User: What chemical problem does this site on a bacterial PIN domain-containing protein pose for a 91-residue minibinder?

Target: MKFWDTSALAPLLWDEQDSTTRSKELNNDPILVVWWATAVEIESALFRRLAKGEIDELNESHARARLSALAQSWVEIQPTESVREMARRLIRVHGLRTADSFQLAAALVACGNRPKEQTFLSGDTLLKKAASKEGFSCR

Starting binder: SGKEREAARELRRQMRVIRRLAREARRAGHHELADLMEEVLRGIEALPIDLKLAQQIIVQLRALANADEGSVEQAEKQARKTIRQLKRAAQ

Reply: The site mixes nonpolar side chains, which favor burial, with polar groups that need partners once water is displaced. Binder helix 3 sets Gln56 and Val59 against nonpolar residues, while its Arg62, Asn66 and Glu69 form hydrogen bonds. Helices 1 and 4 add further contacts. All structures and binding effects here are predicted, not measured.

User: What happens if the binder changes arginine 62 to asparagine, asparagine 66 to aspartate and glutamate 69 to alanine?

Reply: Predicted binding is far weaker. Originally, binder Arg62 hydrogen-bonds to the target's Cys111 backbone, Asn66 to its Gln78 backbone, and Glu69 to its Thr80 and Ser82. The variant cannot be placed reliably, so losing those bonds is only a plausible cause.

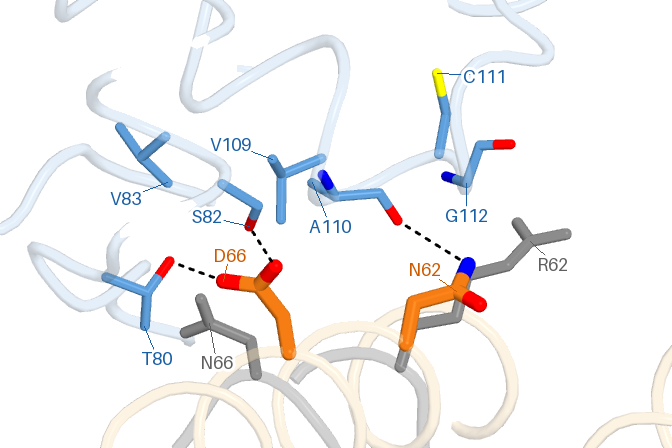
Asparagine 66 to aspartate and arginine 62 to asparagine, with old side chains gray, new ones orange, and target residues including Val109 and Cys111 blue. Dashes in these pictures mark polar contacts in a single prediction; the text counts only contacts that most of the models share.

User: And glutamine 56 to valine, arginine 62 to valine and glutamine 85 to asparagine?

Reply: Predicted binding is greatly reduced, with no dependable pose. Binder Gln56 originally rests against target Ile31, and valine's side chain cannot replace the hydrogen bond from binder Arg62. Neither effect is isolated.

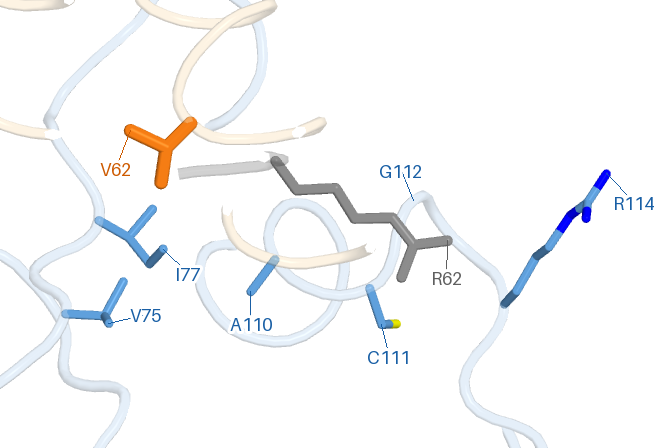
Arginine 62 to valine, near target Cys111 and Gly112.

User: What about glutamine 56 to isoleucine, arginine 62 to lysine and lysine 81 to glycine?

Reply: This design has much weaker predicted binding, and its placement is uncertain. Lysine keeps arginine's charge but lacks its broad hydrogen-bonding group, while glycine removes the side chain reaching the target backbone at Ala71 and Trp74. Either could matter.

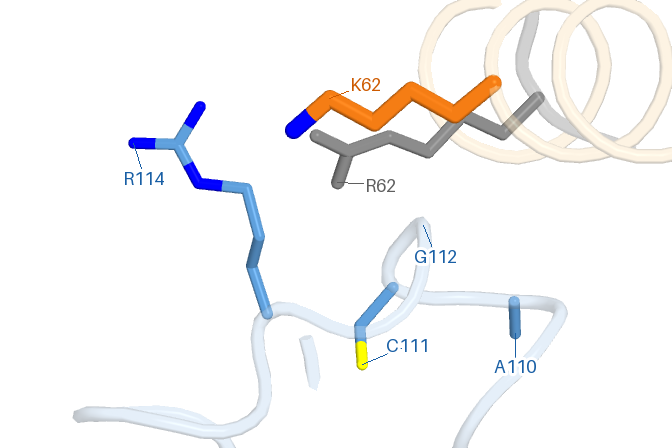
Arginine 62 to lysine, near target Cys111 and Arg114.

User: How do glutamate 69 to aspartate and glutamine 74 to glutamate fare?

Reply: Predicted binding is sharply reduced. Binder Glu74 still lies against target Gln78, but binder Asp69 only grazes target Thr80, losing the hydrogen bonds there and at Ser82. The shorter acid probably lacks reach, although both mutations may contribute.

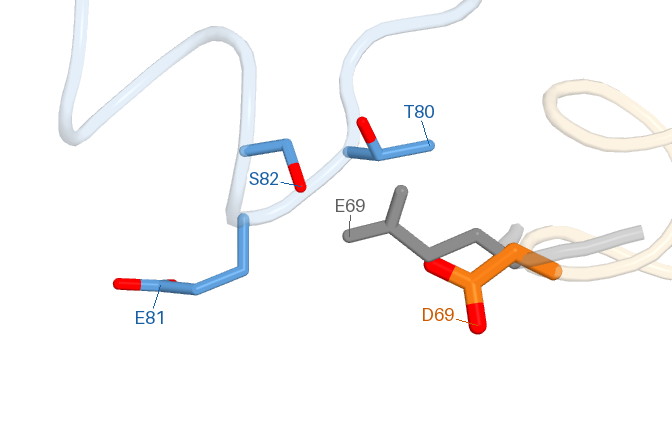
Glutamate 69 to aspartate, near target Thr80 and Ser82.

User: And alanine 67 to glutamate with glycine 70 to alanine?

Reply: The pair makes predicted binding far weaker. The original small residues lightly touch target Gln78 and Thr80, respectively. Larger ones might crowd this edge, but there is no trustworthy pose to check.

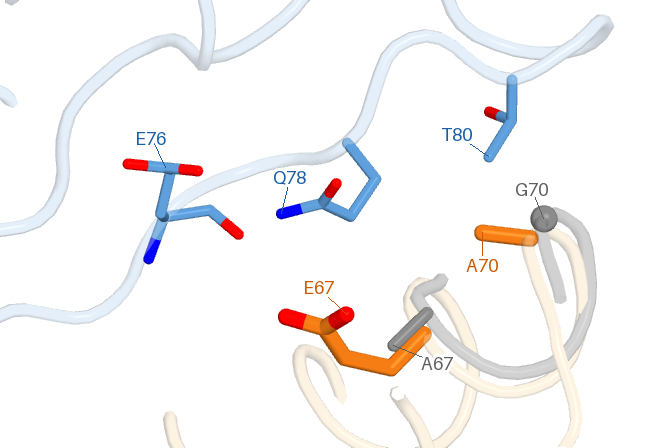
Alanine 67 to glutamate and glycine 70 to alanine, near target Gln78 and Thr80.

User: What follows from glutamate 6 to tyrosine, arginine 62 to valine and lysine 81 to glycine?

Reply: Predicted binding is much weaker. Binder Val62 meets target Ala110 in place of the bond to Cys111, and binder Tyr6 merely brushes target Arg114. The binder also loses Lys81's backbone bonds and Glu69's bond to target Thr80. The new packing apparently fails to compensate.

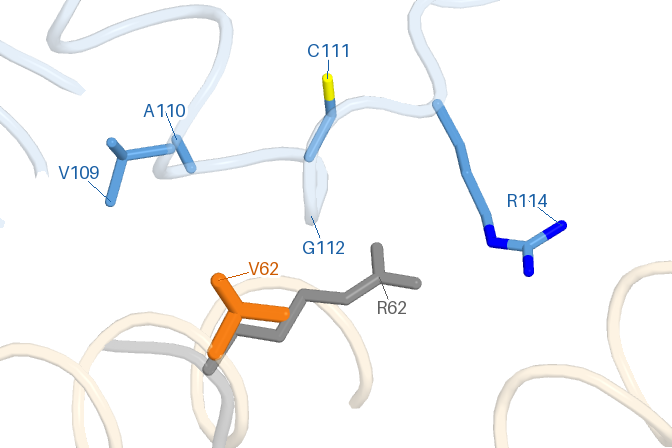
Arginine 62 to valine, near target Ala110 and Cys111.

User: And asparagine 66 to glycine, glutamate 69 to glutamine and glutamine 85 to phenylalanine?

Reply: Predicted binding is greatly reduced, and the new contacts are uncertain. Glycine removes the side chain nestled against target Ile77, Gln78 and Val109, while neutral glutamine may accept hydrogen bonds less strongly than glutamate.

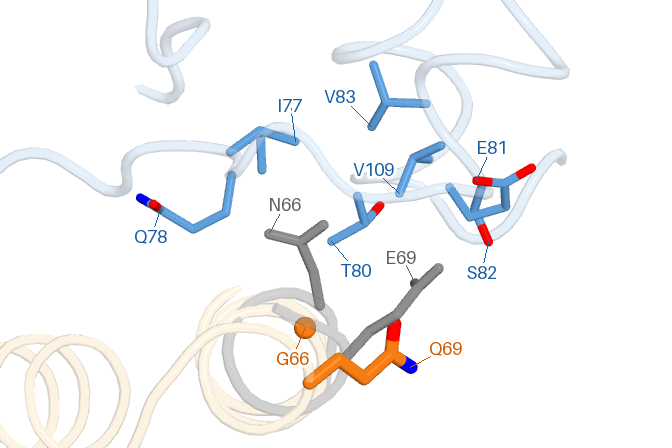
Asparagine 66 to glycine and glutamate 69 to glutamine, near target Gln78, Thr80 and Ser82.

User: What about lysine 3 to arginine, asparagine 66 to leucine and lysine 81 to glutamine?

Reply: Again predicted binding is far weaker, without a reliable pose. Arginine could preserve the salt bridge to target Glu117, but leucine's side chain cannot hydrogen-bond to the target's Gln78 backbone, a possible cost. The start remains the incumbent, the best design so far.

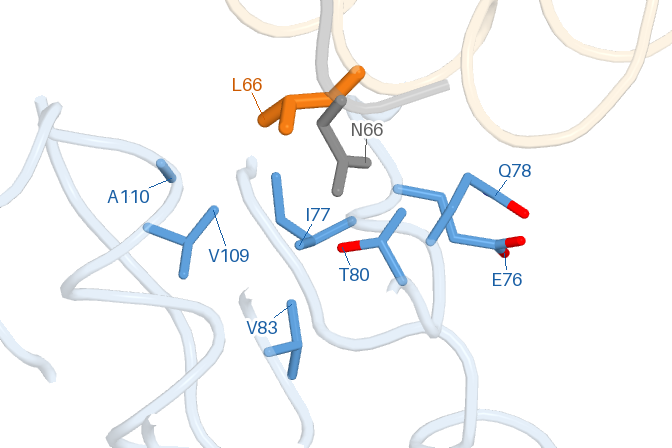
Asparagine 66 to leucine, near target Ile77, Gln78 and Val109.

User: And glutamine 56 to arginine with glutamine 78 to arginine?

Reply: Predicted binding is stronger, and both mutations enter the incumbent. Binder Arg56 keeps the contact with target Ile31. Binder position 78, previously unengaged, now hydrogen-bonds to the target's Trp74 backbone, while binder Lys81 loses its backbone bonds. Arginine's reach may help, though neither mutation earns sole credit.

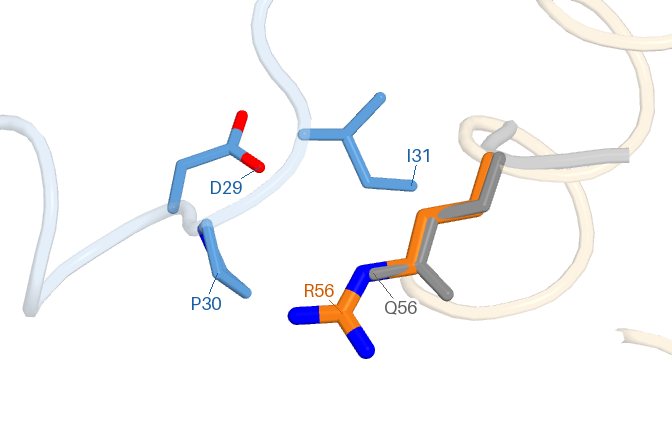
Glutamine 56 to arginine, near target Asp29 and Ile31.

User: How about histidine 30 to glutamate and aspartate 68 to alanine?

Reply: Predicted binding is essentially unchanged, so the incumbent stays. Neither position consistently touches the target before or after, although binder Gln74 settles against target Gln78.

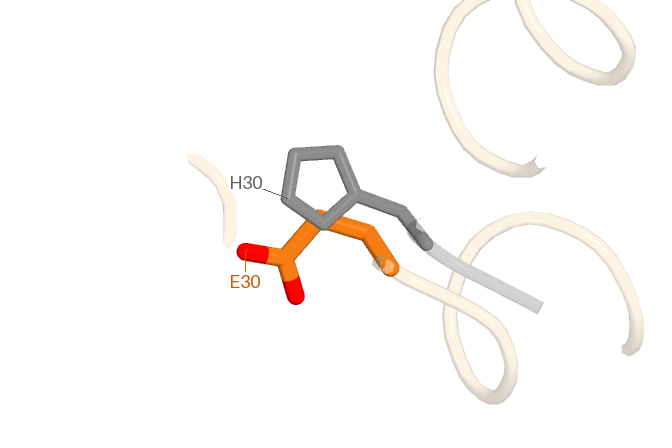
Histidine 30 to glutamate, with no target residue close enough to draw.

User: And arginine 13 to alanine, alanine 67 to glutamate and glutamate 69 to aspartate?

Reply: Predicted binding is sharply reduced, with no clear placement. Removing binder Arg13 might ease repulsion from target Arg114, but enlarging binder position 67 and shortening Glu69 could outweigh that.

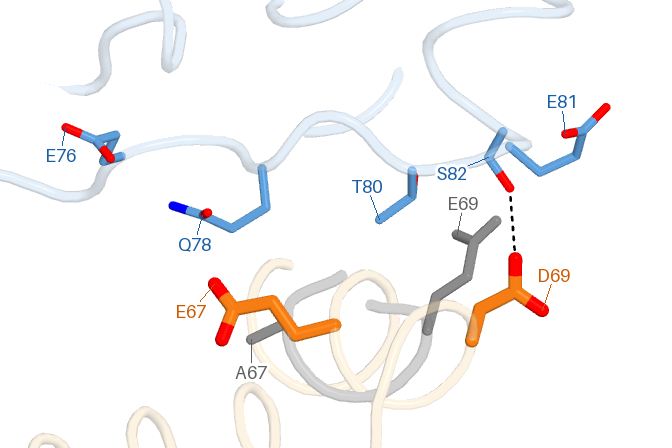
Glutamate 69 to aspartate and alanine 67 to glutamate, near target Gln78, Thr80 and Ser82.

User: What do glycine 43 to methionine and glutamine 74 to arginine do?

Reply: They make predicted binding far weaker. In the incumbent, Gly43 has no lasting target contact and Gln74 only skims target Gln78. The new pose is unreliable, and contacts do not explain the loss.

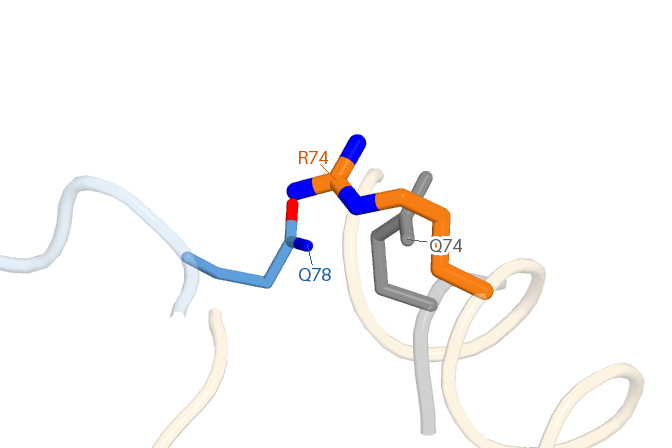
Glutamine 74 to arginine near target Gln78, with the variant overlaid on the incumbent's pose.

User: And proline 48 to glutamate with glutamine 74 to arginine?

Reply: Predicted binding is also much weaker, with uncertain placement. Binder Pro48 occupies a loop without steady target contact. Replacing it might alter the fold, but the two mutations cannot be separated here.

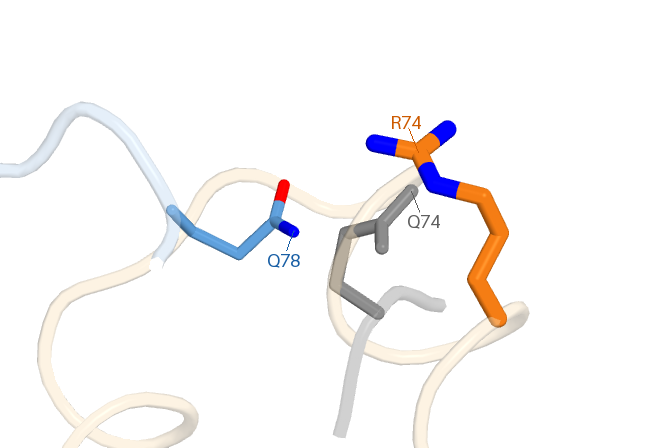
Glutamine 74 to arginine beside target Gln78, superimposed on the incumbent's pose.

User: What about arginine 56 to glutamine, arginine 78 to glutamine and threonine 82 to isoleucine?

Reply: Predicted binding is reduced. Binder position 78 loses its bond to target Trp74, though binder Lys81 regains one. Binder Val59 leaves target Val75, and the new isoleucine finds no steady partner. This is consistent with the arginine pair helping.

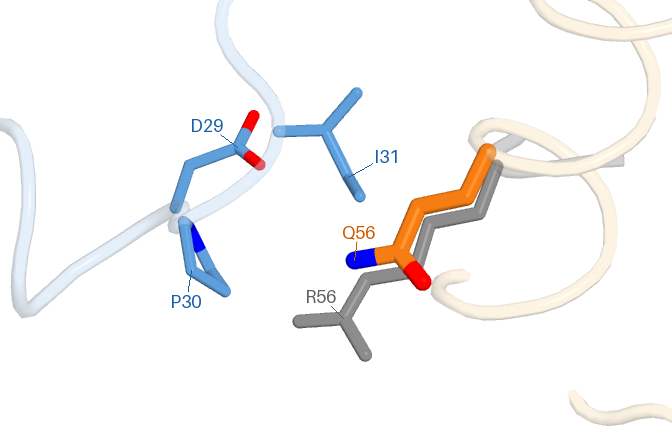
Arginine 56 to glutamine, near target Asp29 and Ile31.

User: And glutamine 60 to tyrosine with alanine 67 to histidine?

Reply: This design has far weaker predicted binding. Binder Tyr60 presses against target Ile31 and Val75, which glutamine only grazes, and binder His67 brushes target Thr80. However, binder Asn66 abandons target Ile77 and Gln78 for a bond to Thr80. The added contacts seem a poor trade.

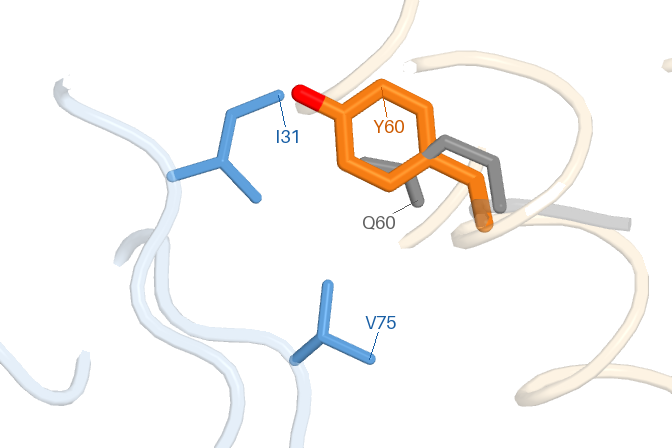
Glutamine 60 to tyrosine, near target Ile31 and Val75.

User: How do lysine 3 to arginine, glycine 70 to glutamine and glutamine 85 to threonine fare?

Reply: Predicted binding is greatly reduced. Binder Arg3 keeps the salt bridge to target Glu117, while the threonine makes no stable contact. Binder Gln70 leans on target Gln78, but neighboring binder Glu69 loses its bond to target Thr80, perhaps through crowding.

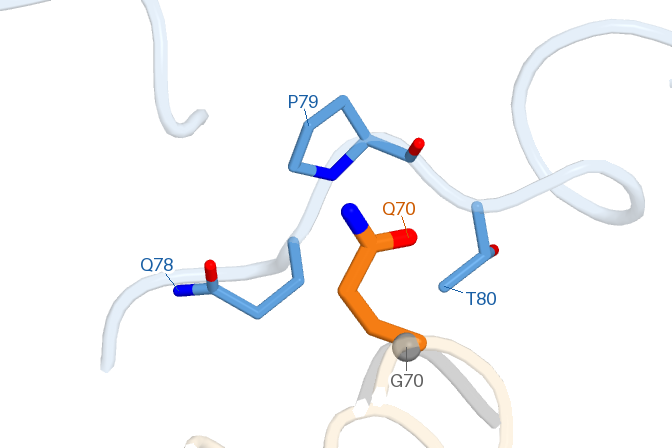
Glycine 70 to glutamine, near target Gln78 and Thr80.

User: And glutamine 74 to arginine, glutamate 76 to isoleucine and glutamine 85 to tyrosine?

Reply: Predicted binding is improved, and all three join the incumbent. Binder Arg74 hydrogen-bonds to target Gln78 and lies against it and Pro79. Binder Ile76 makes no steady contact, and binder position 85 shifts its faint touch from target Ser73 to Ile31. Binder Arg56 also gains a salt bridge to target Asp29. Since Arg74 appears in two designs with much weaker predicted binding, its companions appear to matter.

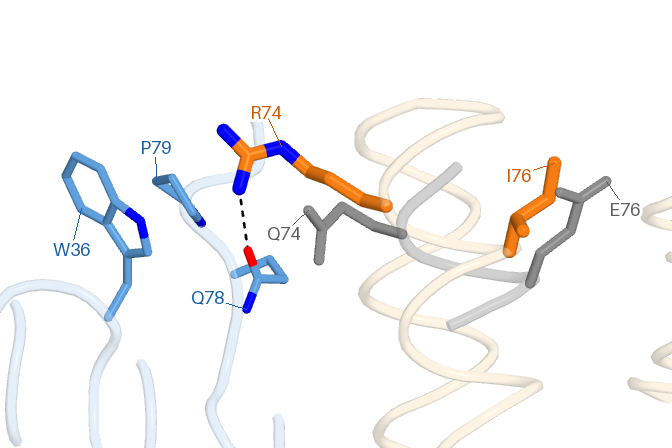
Glutamine 74 to arginine and glutamate 76 to isoleucine, with target Trp36, Gln78 and Pro79.

User: What about lysine 3 to glycine, alanine 63 to isoleucine and arginine 74 to asparagine?

Reply: Predicted binding is far weaker, with no dependable pose. Glycine cannot form the salt bridge to target Glu117, isoleucine might crowd target Val75, which alanine just touches, and asparagine may fall short of target Gln78.

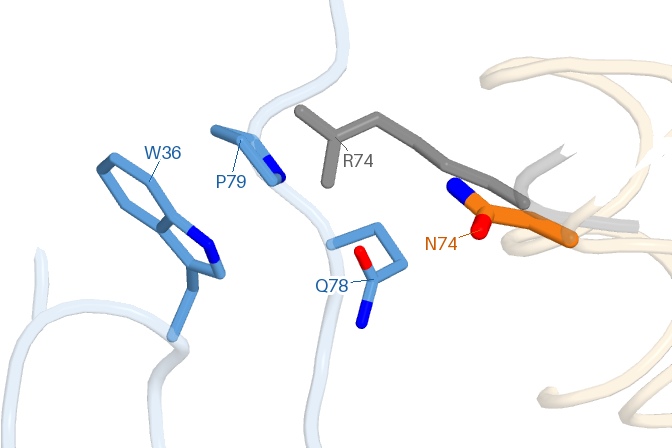
Arginine 74 to asparagine, near target Gln78 and Pro79.

User: And aspartate 35 to glutamate with arginine 74 to glutamine?

Reply: Predicted binding is about the same, and the incumbent stands. Binder position 35 stays out of contact, while binder Gln74 only grazes target Gln78. Losing arginine's contacts at so little cost suggests that they alone do not explain the earlier gain.

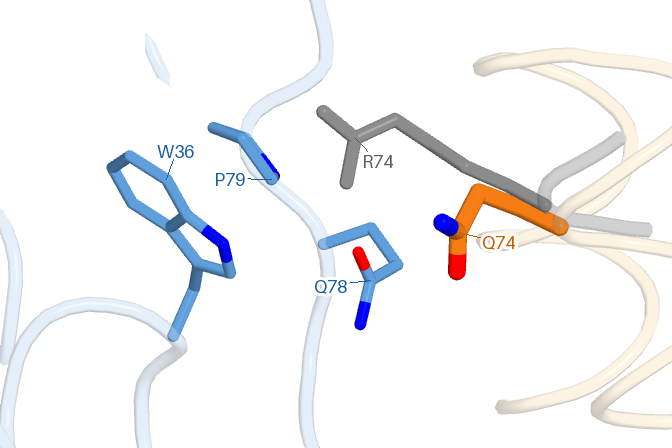
Arginine 74 to glutamine, near target Gln78 and Pro79.

User: Which design is best overall?

Reply: It carries glutamine 56 to arginine, glutamine 74 to arginine, glutamate 76 to isoleucine, glutamine 78 to arginine and glutamine 85 to tyrosine. Its predicted binding is far stronger than the start's, with a confidently modelled interface.

Final binder: SGKEREAARELRRQMRVIRRLAREARRAGHHELADLMEEVLRGIEALPIDLKLAQRIIVQLRALANADEGSVERAIKRARKTIRYLKRAAQ

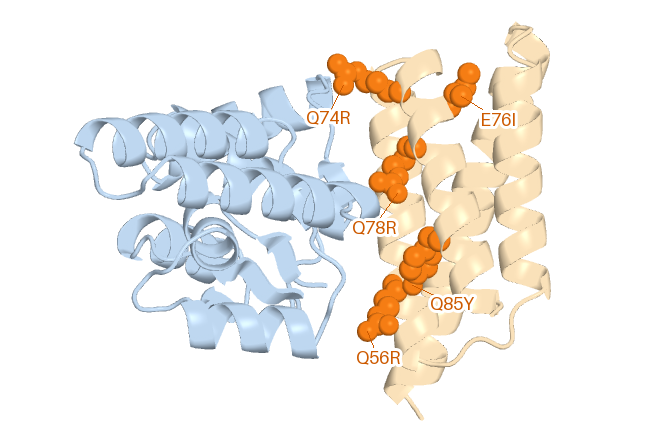
The whole final complex, with the target pale blue, the binder pale orange and mutated side chains as orange spheres.

User: What does this target want from a binder?

Reply: The predictions favor a helix 3 that combines nonpolar packing with well-placed hydrogen bonds. Binder Val59 covers target Met1 and Val75. Binder Arg62 offers a long donor to the target's Cys111 backbone, Asn66 a compact amide to its Gln78 backbone, and Glu69 an acid long enough to reach its Thr80 and Ser82.

Around that core, they favor complementary charges: binder Lys3, Glu10 and Arg56 pair with target Glu117, Arg114 and Asp29, respectively. Binder Arg78 reaches the target's Trp74 backbone, while binder position 74 appears to accept arginine or glutamine.

Because the mutations come in groups, individual roles remain inferences. Still, the predictions argue against replacing binder Arg62, Asn66 or Glu69, enlarging binder Ala63, Ala67 or Gly70, or adding packing at the expense of the central hydrogen bonds.